Interviewer: How does a binder cover a greasy patch while satisfying the charges around its rim? That is the problem this DUF1841 family protein from Nitrospirota poses for a 91-residue minibinder.

The target: MPFYLLKESGMDYLFSKQALSIYFNVWERMKREEDLSGDSELIADAMRAHPEFDSLWPQGEAAFHPQEIDGYVVNPLIHTGLHVAVEKQLFQQDPEEVEVVFKALLEKGVPRHEAIHRIAGLWGNLYFLSVRRGGPLEETVYIEELKLLMEQTENS

The starting binder: MTILEELKAEHLREFEKLEDKLIRMIKNTNVSDPKERRKLARAMLKEEANFSKDFKKKAKARLSDADFKEMSDFIDFILGWLFIVLTKLLD

Predicted starting complex, target first:
Amino acid sequence: MPFYLLKESGMDYLFSKQALSIYFNVWERMKREEDLSGDSELIADAMRAHPEFDSLWPQGEAAFHPQEIDGYVVNPLIHTGLHVAVEKQLFQQDPEEVEVVFKALLEKGVPRHEAIHRIAGLWGNLYFLSVRRGGPLEETVYIEELKLLMEQTENS
Amino acid sequence: MTILEELKAEHLREFEKLEDKLIRMIKNTNVSDPKERRKLARAMLKEEANFSKDFKKKAKARLSDADFKEMSDFIDFILGWLFIVLTKLLD
């Protein structure tokens, strides 16, 4: 995969309604135990971590609409896409602070899945603000929020 | 400004009002009680669905079929993020 193609794949496609077919394809291949690579492997890993969505992927557009699961409202596609976005940031170390904060959370006893959720919440909020405002994601704010997350997390 | 662009801007303004309403609903709920949290989640889903339905009805009345499809996808996209915004309040 050329370096330019990795940058061009960005994060936007993970959250579009048009990506639903990509998610269905990955889900089907995962269930058939096919080998997956790149973003598809990250999507599959996120799907395995959320078995509560498993029945939704084959239902078409239902996976793109809000669902109530155990008292929480969640959009399965966007939630899964946020996991992939954070995993890509960790892989690329971009920004470098993501891995620093992620490792600090693990050292404080936060389970890996939960650490990803907390970072995804910070990034997702800023990503959505960037979409609403029509501008770039405010990376300086993200880095500050990551540092606060690390500082405010107590050992468990 | 096209009608489509006008409606997208209006949608974002109305979405902010929906967010404010949902925030108030969260603050008025004992989210530590699982029954209350489930009731809140279902009420929020109903509010989101009504908001979507009403805005799509308005948009359909003013747009061509092609522009309405684009507007409908925009509405679904913006509303899809509602729960990320609200998750910070459920801690």

Designer: Every structure and outcome here is computed, and none is measured.

Interviewer: Binder E16 forms a salt bridge with target R132, and binder L45 touches target P66, E68 and V73. Would E16D with L45Y leave binding unaffected?

Designer: No, predicted binding drops sharply. No reliable bound arrangement emerges, so there are no contacts to show which replacement is responsible.

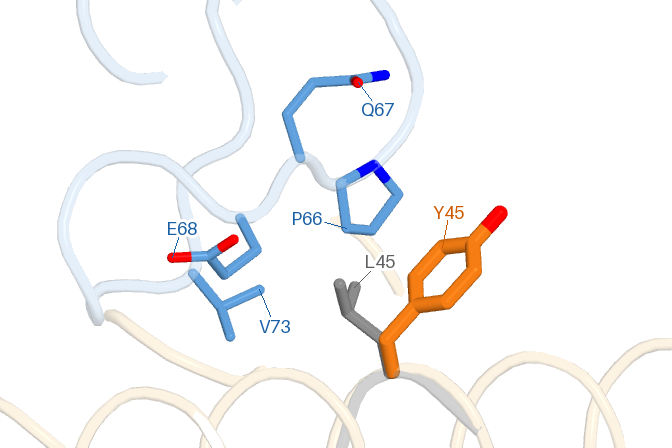
L45Y overlaid on the earlier pose, with the old side chain gray, the new one orange, and target P66, Q67, E68 and V73 blue. Here and below, any dashes link polar atoms that lie close in one sampled model; the text goes by what most predictions agree on, which may be fewer bonds.

Interviewer: Is L45I, at that same spot in helix 2, going to bind worse?

Designer: No, it is predicted to bind better, and becomes the working design. Isoleucine keeps leucine's partners and adds target Q67, so its branching probably suits this surface.

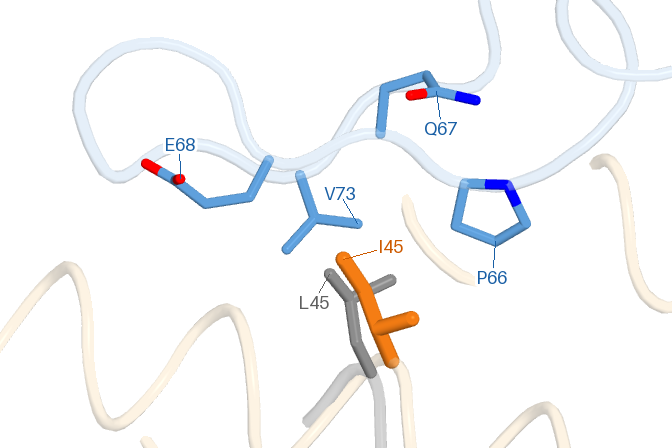
L45I beside target P66, Q67, E68 and V73.

Interviewer: Binder F15, in helix 1, rests on target F128 and R132, and binder E70 on target P2. Would F15T with E70Y tighten or loosen the grip?

Designer: Loosen it, by prediction. Threonine only grazes target R132, and tyrosine skims target P2 and F3. Losing the phenylalanine ring may matter, but neither replacement is isolated.

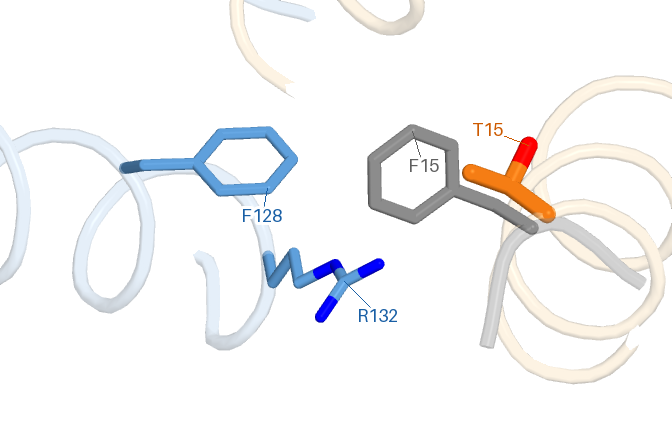
F15T beside target F128 and R132.

Interviewer: The binder's terminal D91 has no steady partner. Does D91S weaken binding?

Designer: No, modelled binding looks unaffected. Serine finds no lasting partner either, and the aspartate stays.

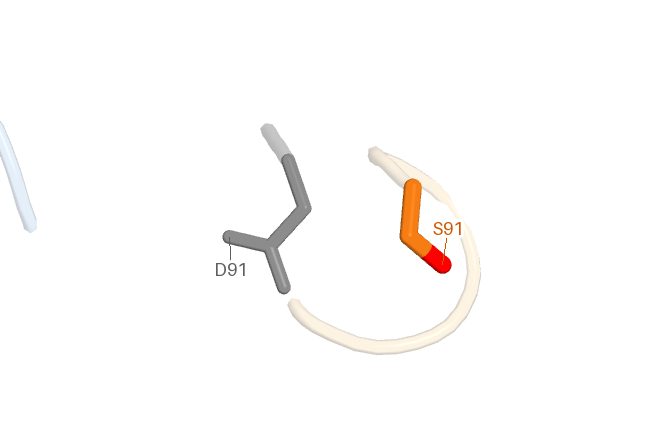
D91S, with the old binder overlaid on the new pose and no target residue near enough to draw.

Interviewer: Binder F83, in helix 3, lies against target P66 and V73. Would F83W leave binding unaffected if F15V also removes the ring beside target F128 and R132?

Designer: No, binding is expected to drop. Tryptophan keeps the same partners while valine loses steady contact, which casts suspicion on F15V without proving it.

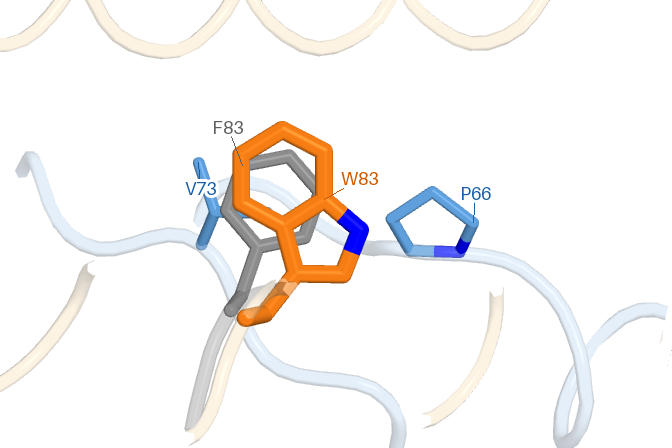
F83W beside target P66 and V73.

Interviewer: Binder W81, also in helix 3, touches the target's F15, I78, L82, G124, Y127 and F128. Is the W81G mutant going to bind worse?

Designer: No, better in the prediction, so it becomes the working design. Glycine merely brushes target F128, and some contacts elsewhere disappear, but binder F77 reaches target Y127 and binder L12 reaches target R132. Perhaps the bulky ring keeps the helix from settling, despite its many contacts.

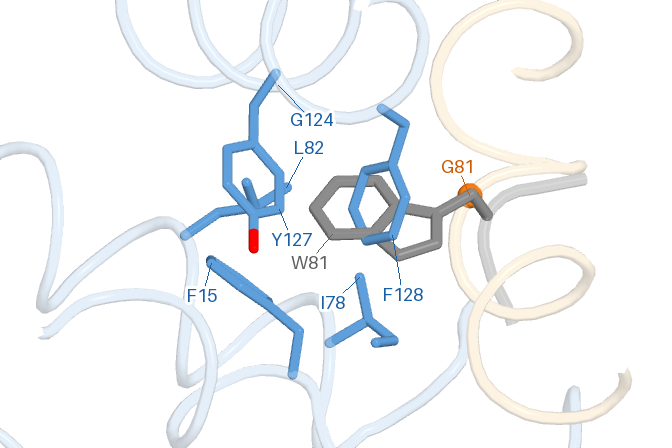
W81G among target F15, I78, L82, G124, Y127 and F128.

Interviewer: Would F83D, replacing the ring on target P66 and V73, tighten or loosen the grip?

Designer: The modelled grip loosens. Aspartate keeps target P66 and hydrogen-bonds to target N75, but loses V73. That bond probably cannot repay the cost of putting charge against a nonpolar patch.

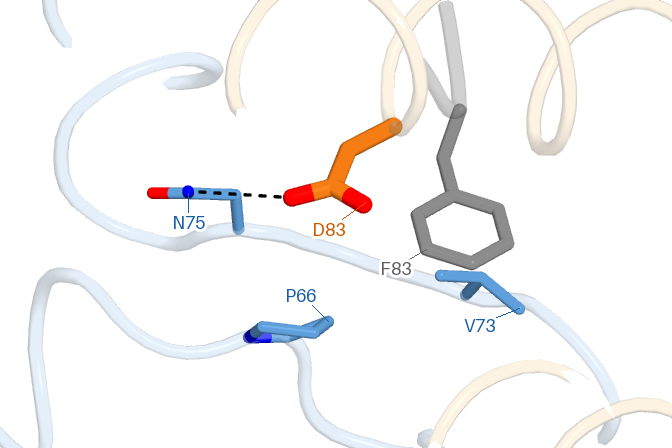
F83D beside target P66, V73 and N75.

Interviewer: Binder F15 now leans only on target R132. Does F15Y weaken binding?

Designer: No, predicted binding looks unaffected. Tyrosine adds a hydrogen bond to that arginine, perhaps merely replacing one with water. The working design is unchanged.

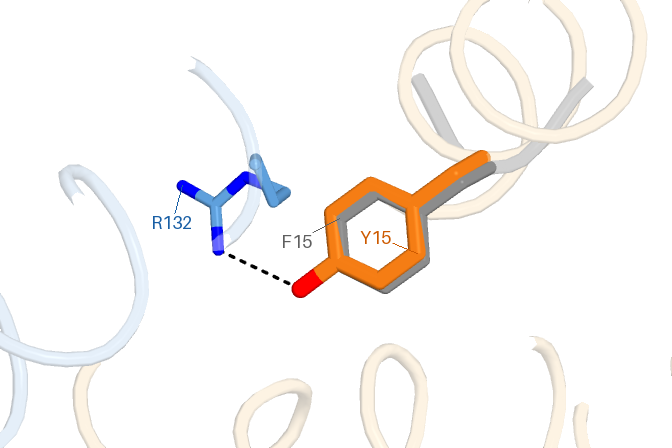
F15Y beside target R132.

Interviewer: Binder L90, at the end of helix 3, touches target Y72. Would L90I leave binding unaffected?

Designer: Yes, essentially, as computed. Isoleucine meets the same ring, suggesting either greasy side chain serves. Leucine stays.

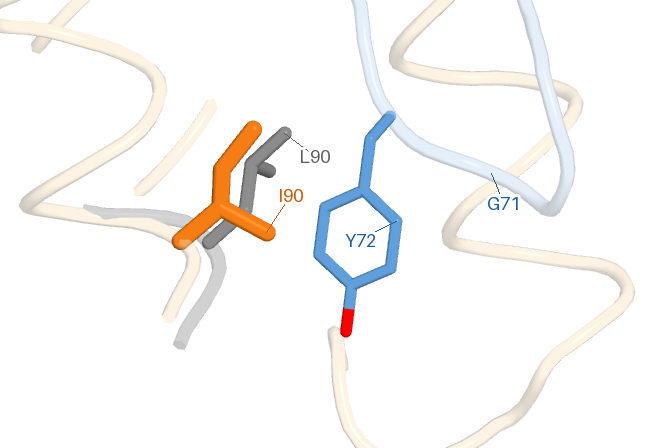
L90I beside target G71 and Y72.

Interviewer: Binder D76, in helix 3, touches target F64 and forms a salt bridge with target K17. Is D76T going to bind worse?

Designer: Yes, far worse by prediction. Threonine retains the phenylalanine contact but loses the lysine, so the charge pair appears important.

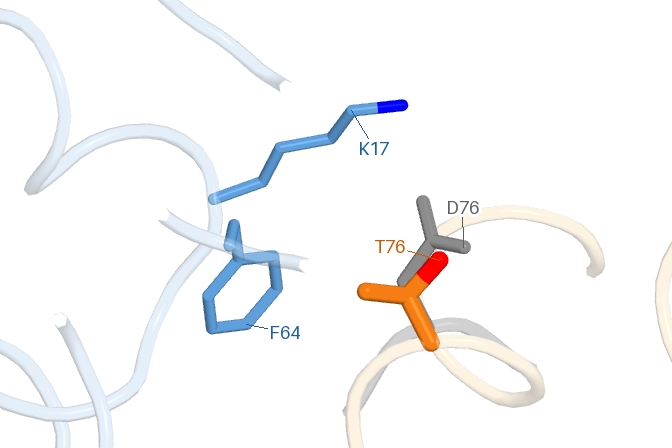
D76T beside target K17 and F64.

Interviewer: D76L replaces that same aspartate, and I45K replaces the isoleucine on target P66, Q67, E68 and V73. Together, would they tighten or loosen the grip?

Designer: They are predicted to loosen it greatly. Leucine touches target K17 and F64 without a salt bridge, and the new lysine keeps only target P66. Either loss could contribute.

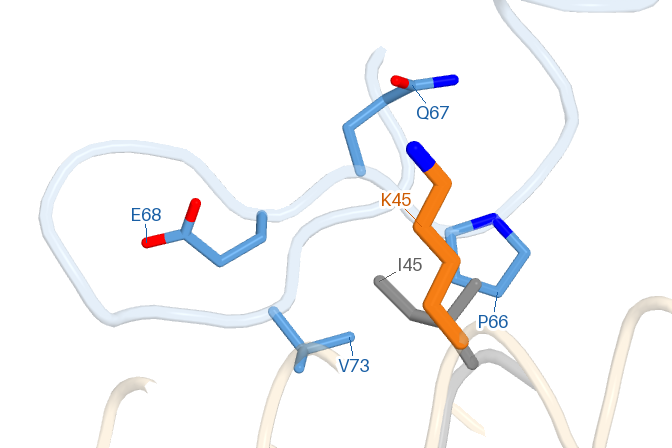
I45K beside target P66, Q67, E68 and V73.

Interviewer: In helix 3, binder G80 skims target N75, I78 and F128, while binder T87 hydrogen-bonds to the backbone of target V73. Does G80I with T87N weaken binding?

Designer: Yes, computed binding falls steeply. Asparagine keeps that bond and adds target Y72, while isoleucine presses on target F64, I78 and F128. Crowding where the glycine sat is plausible, though this pair cannot establish it.

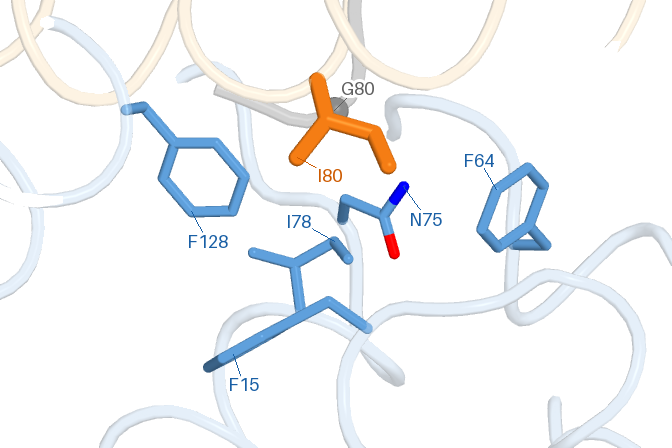
G80I among target F15, F64, N75, I78 and F128.

Interviewer: Binder V85, in the same helix, rests against target N125. Would V85H leave binding unaffected?

Designer: Yes, the prediction hardly moves. Histidine scarcely reaches the asparagine, suggesting that contact contributes little. It is not carried forward.

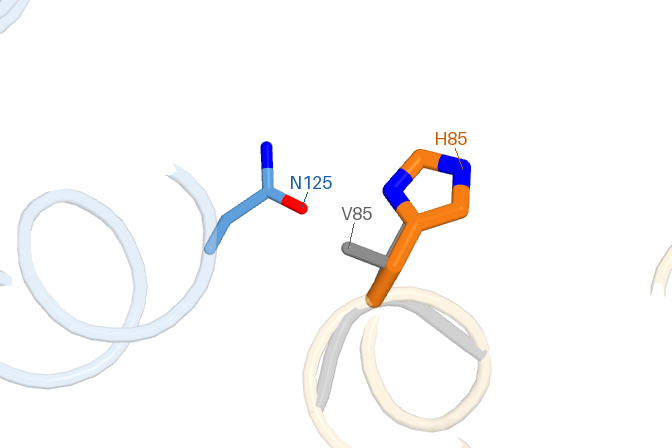
V85H beside target N125.

Interviewer: Take F15Y, at the contact with target R132, together with V85P, at the contact with target N125. Is that mutant going to bind worse?

Designer: No, predicted binding improves, and both enter the working design. Tyrosine hydrogen-bonds to the arginine, proline only brushes the asparagine, and binder I84 gains contact with target N125. Since F15Y alone changes little, proline or the combination seems responsible, possibly by bending helix 3.

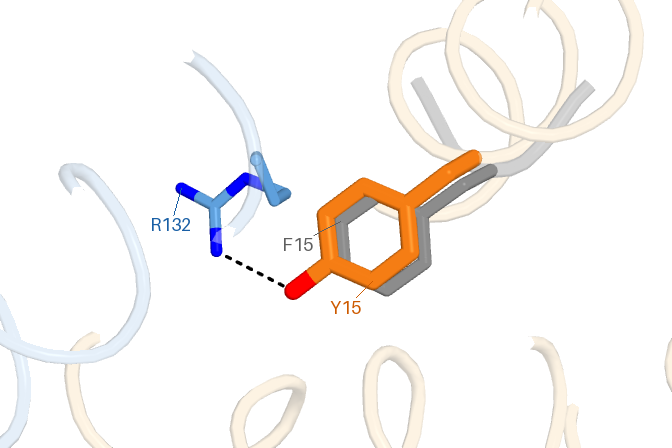
F15Y beside target R132.

Interviewer: Binder G80 now lightly touches target I78 and F128. Would G80W tighten or loosen the grip?

Designer: Loosen it severely, as modelled. Tryptophan contacts the target's F15, S16, I78 and F128, but binder D76 loses target F64. As with isoleucine here, bulk may wedge the helix out of place.

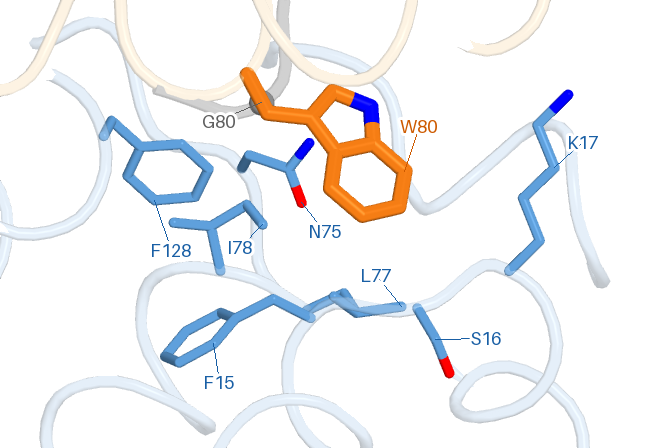
G80W among target F15, S16, K17, N75, L77, I78 and F128.

Interviewer: Binder R42, in helix 2, lies along target E68 and forms a salt bridge with it. Does R42K weaken binding?

Designer: No, computed binding looks unaffected. Lysine keeps the contact without the bridge, which therefore seems dispensable. Arginine stays.

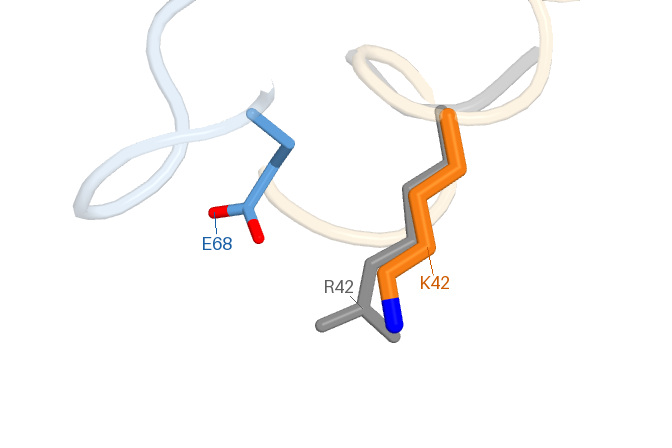
R42K beside target E68.

Interviewer: Would F83W alone, changing the ring on target P66 and V73, leave binding unaffected?

Designer: Yes, it is expected to bind about equally, and phenylalanine stays. Tryptophan covers the same residues, so either ring seems to fit. That points further toward F15V in the earlier pairing, although the surrounding design differs.

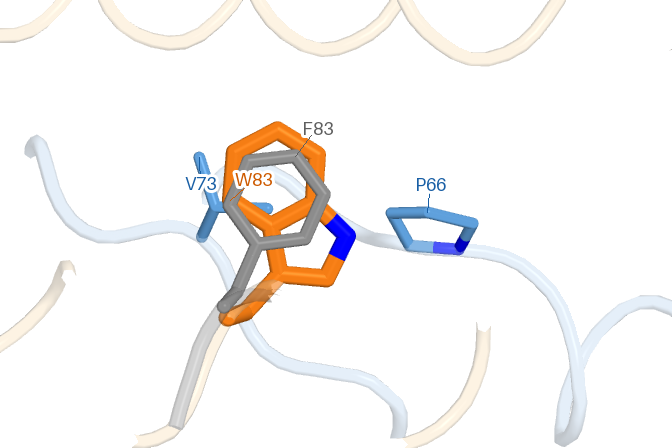
F83W against target P66 and V73.

Interviewer: Which design ranks highest overall?

Designer: The one carrying F15Y, L45I, W81G and V85P, which has a confidently modelled interface and is predicted to bind far better than the start.

Its sequence: MTILEELKAEHLREYEKLEDKLIRMIKNTNVSDPKERRKLARAMIKEEANFSKDFKKKAKARLSDADFKEMSDFIDFILGGLFIPLTKLLD

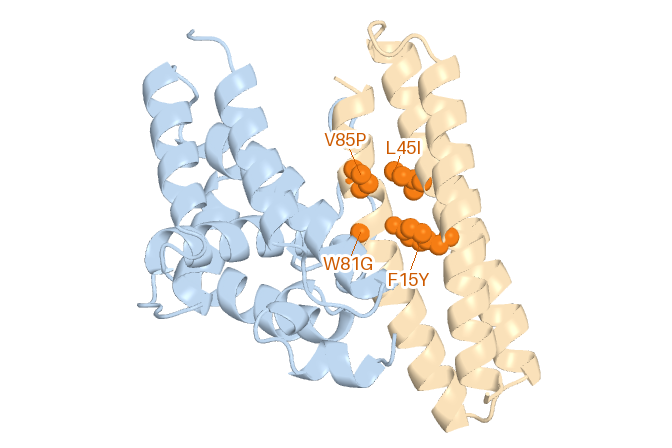
The whole final complex, with the target pale blue, the binder pale orange and side chains that differ from the start as orange spheres.

Interviewer: So what does this target want from a binder?

Designer: The predictions favor nonpolar side chains over target P66 and V73: isoleucine at binder position 45 and an aromatic ring at 83. At the rim, they favor aspartate at binder position 76, paired with target K17, and probably an aromatic residue at 15 against target R132.

Binder F77 and I84 cover the greasy patch around target F128, though neither is varied here. Between them, glycine is favored at binder positions 80 and 81, apparently letting helix 3 sit close. Proline at 85 is favored alongside tyrosine at 15, while binder positions 42, 90 and 91 tolerate the modest changes tried.

The predictions argue against bulk at binder positions 80 and 81, an acid at 83, losing the acid at 76, and probably a small side chain at 15.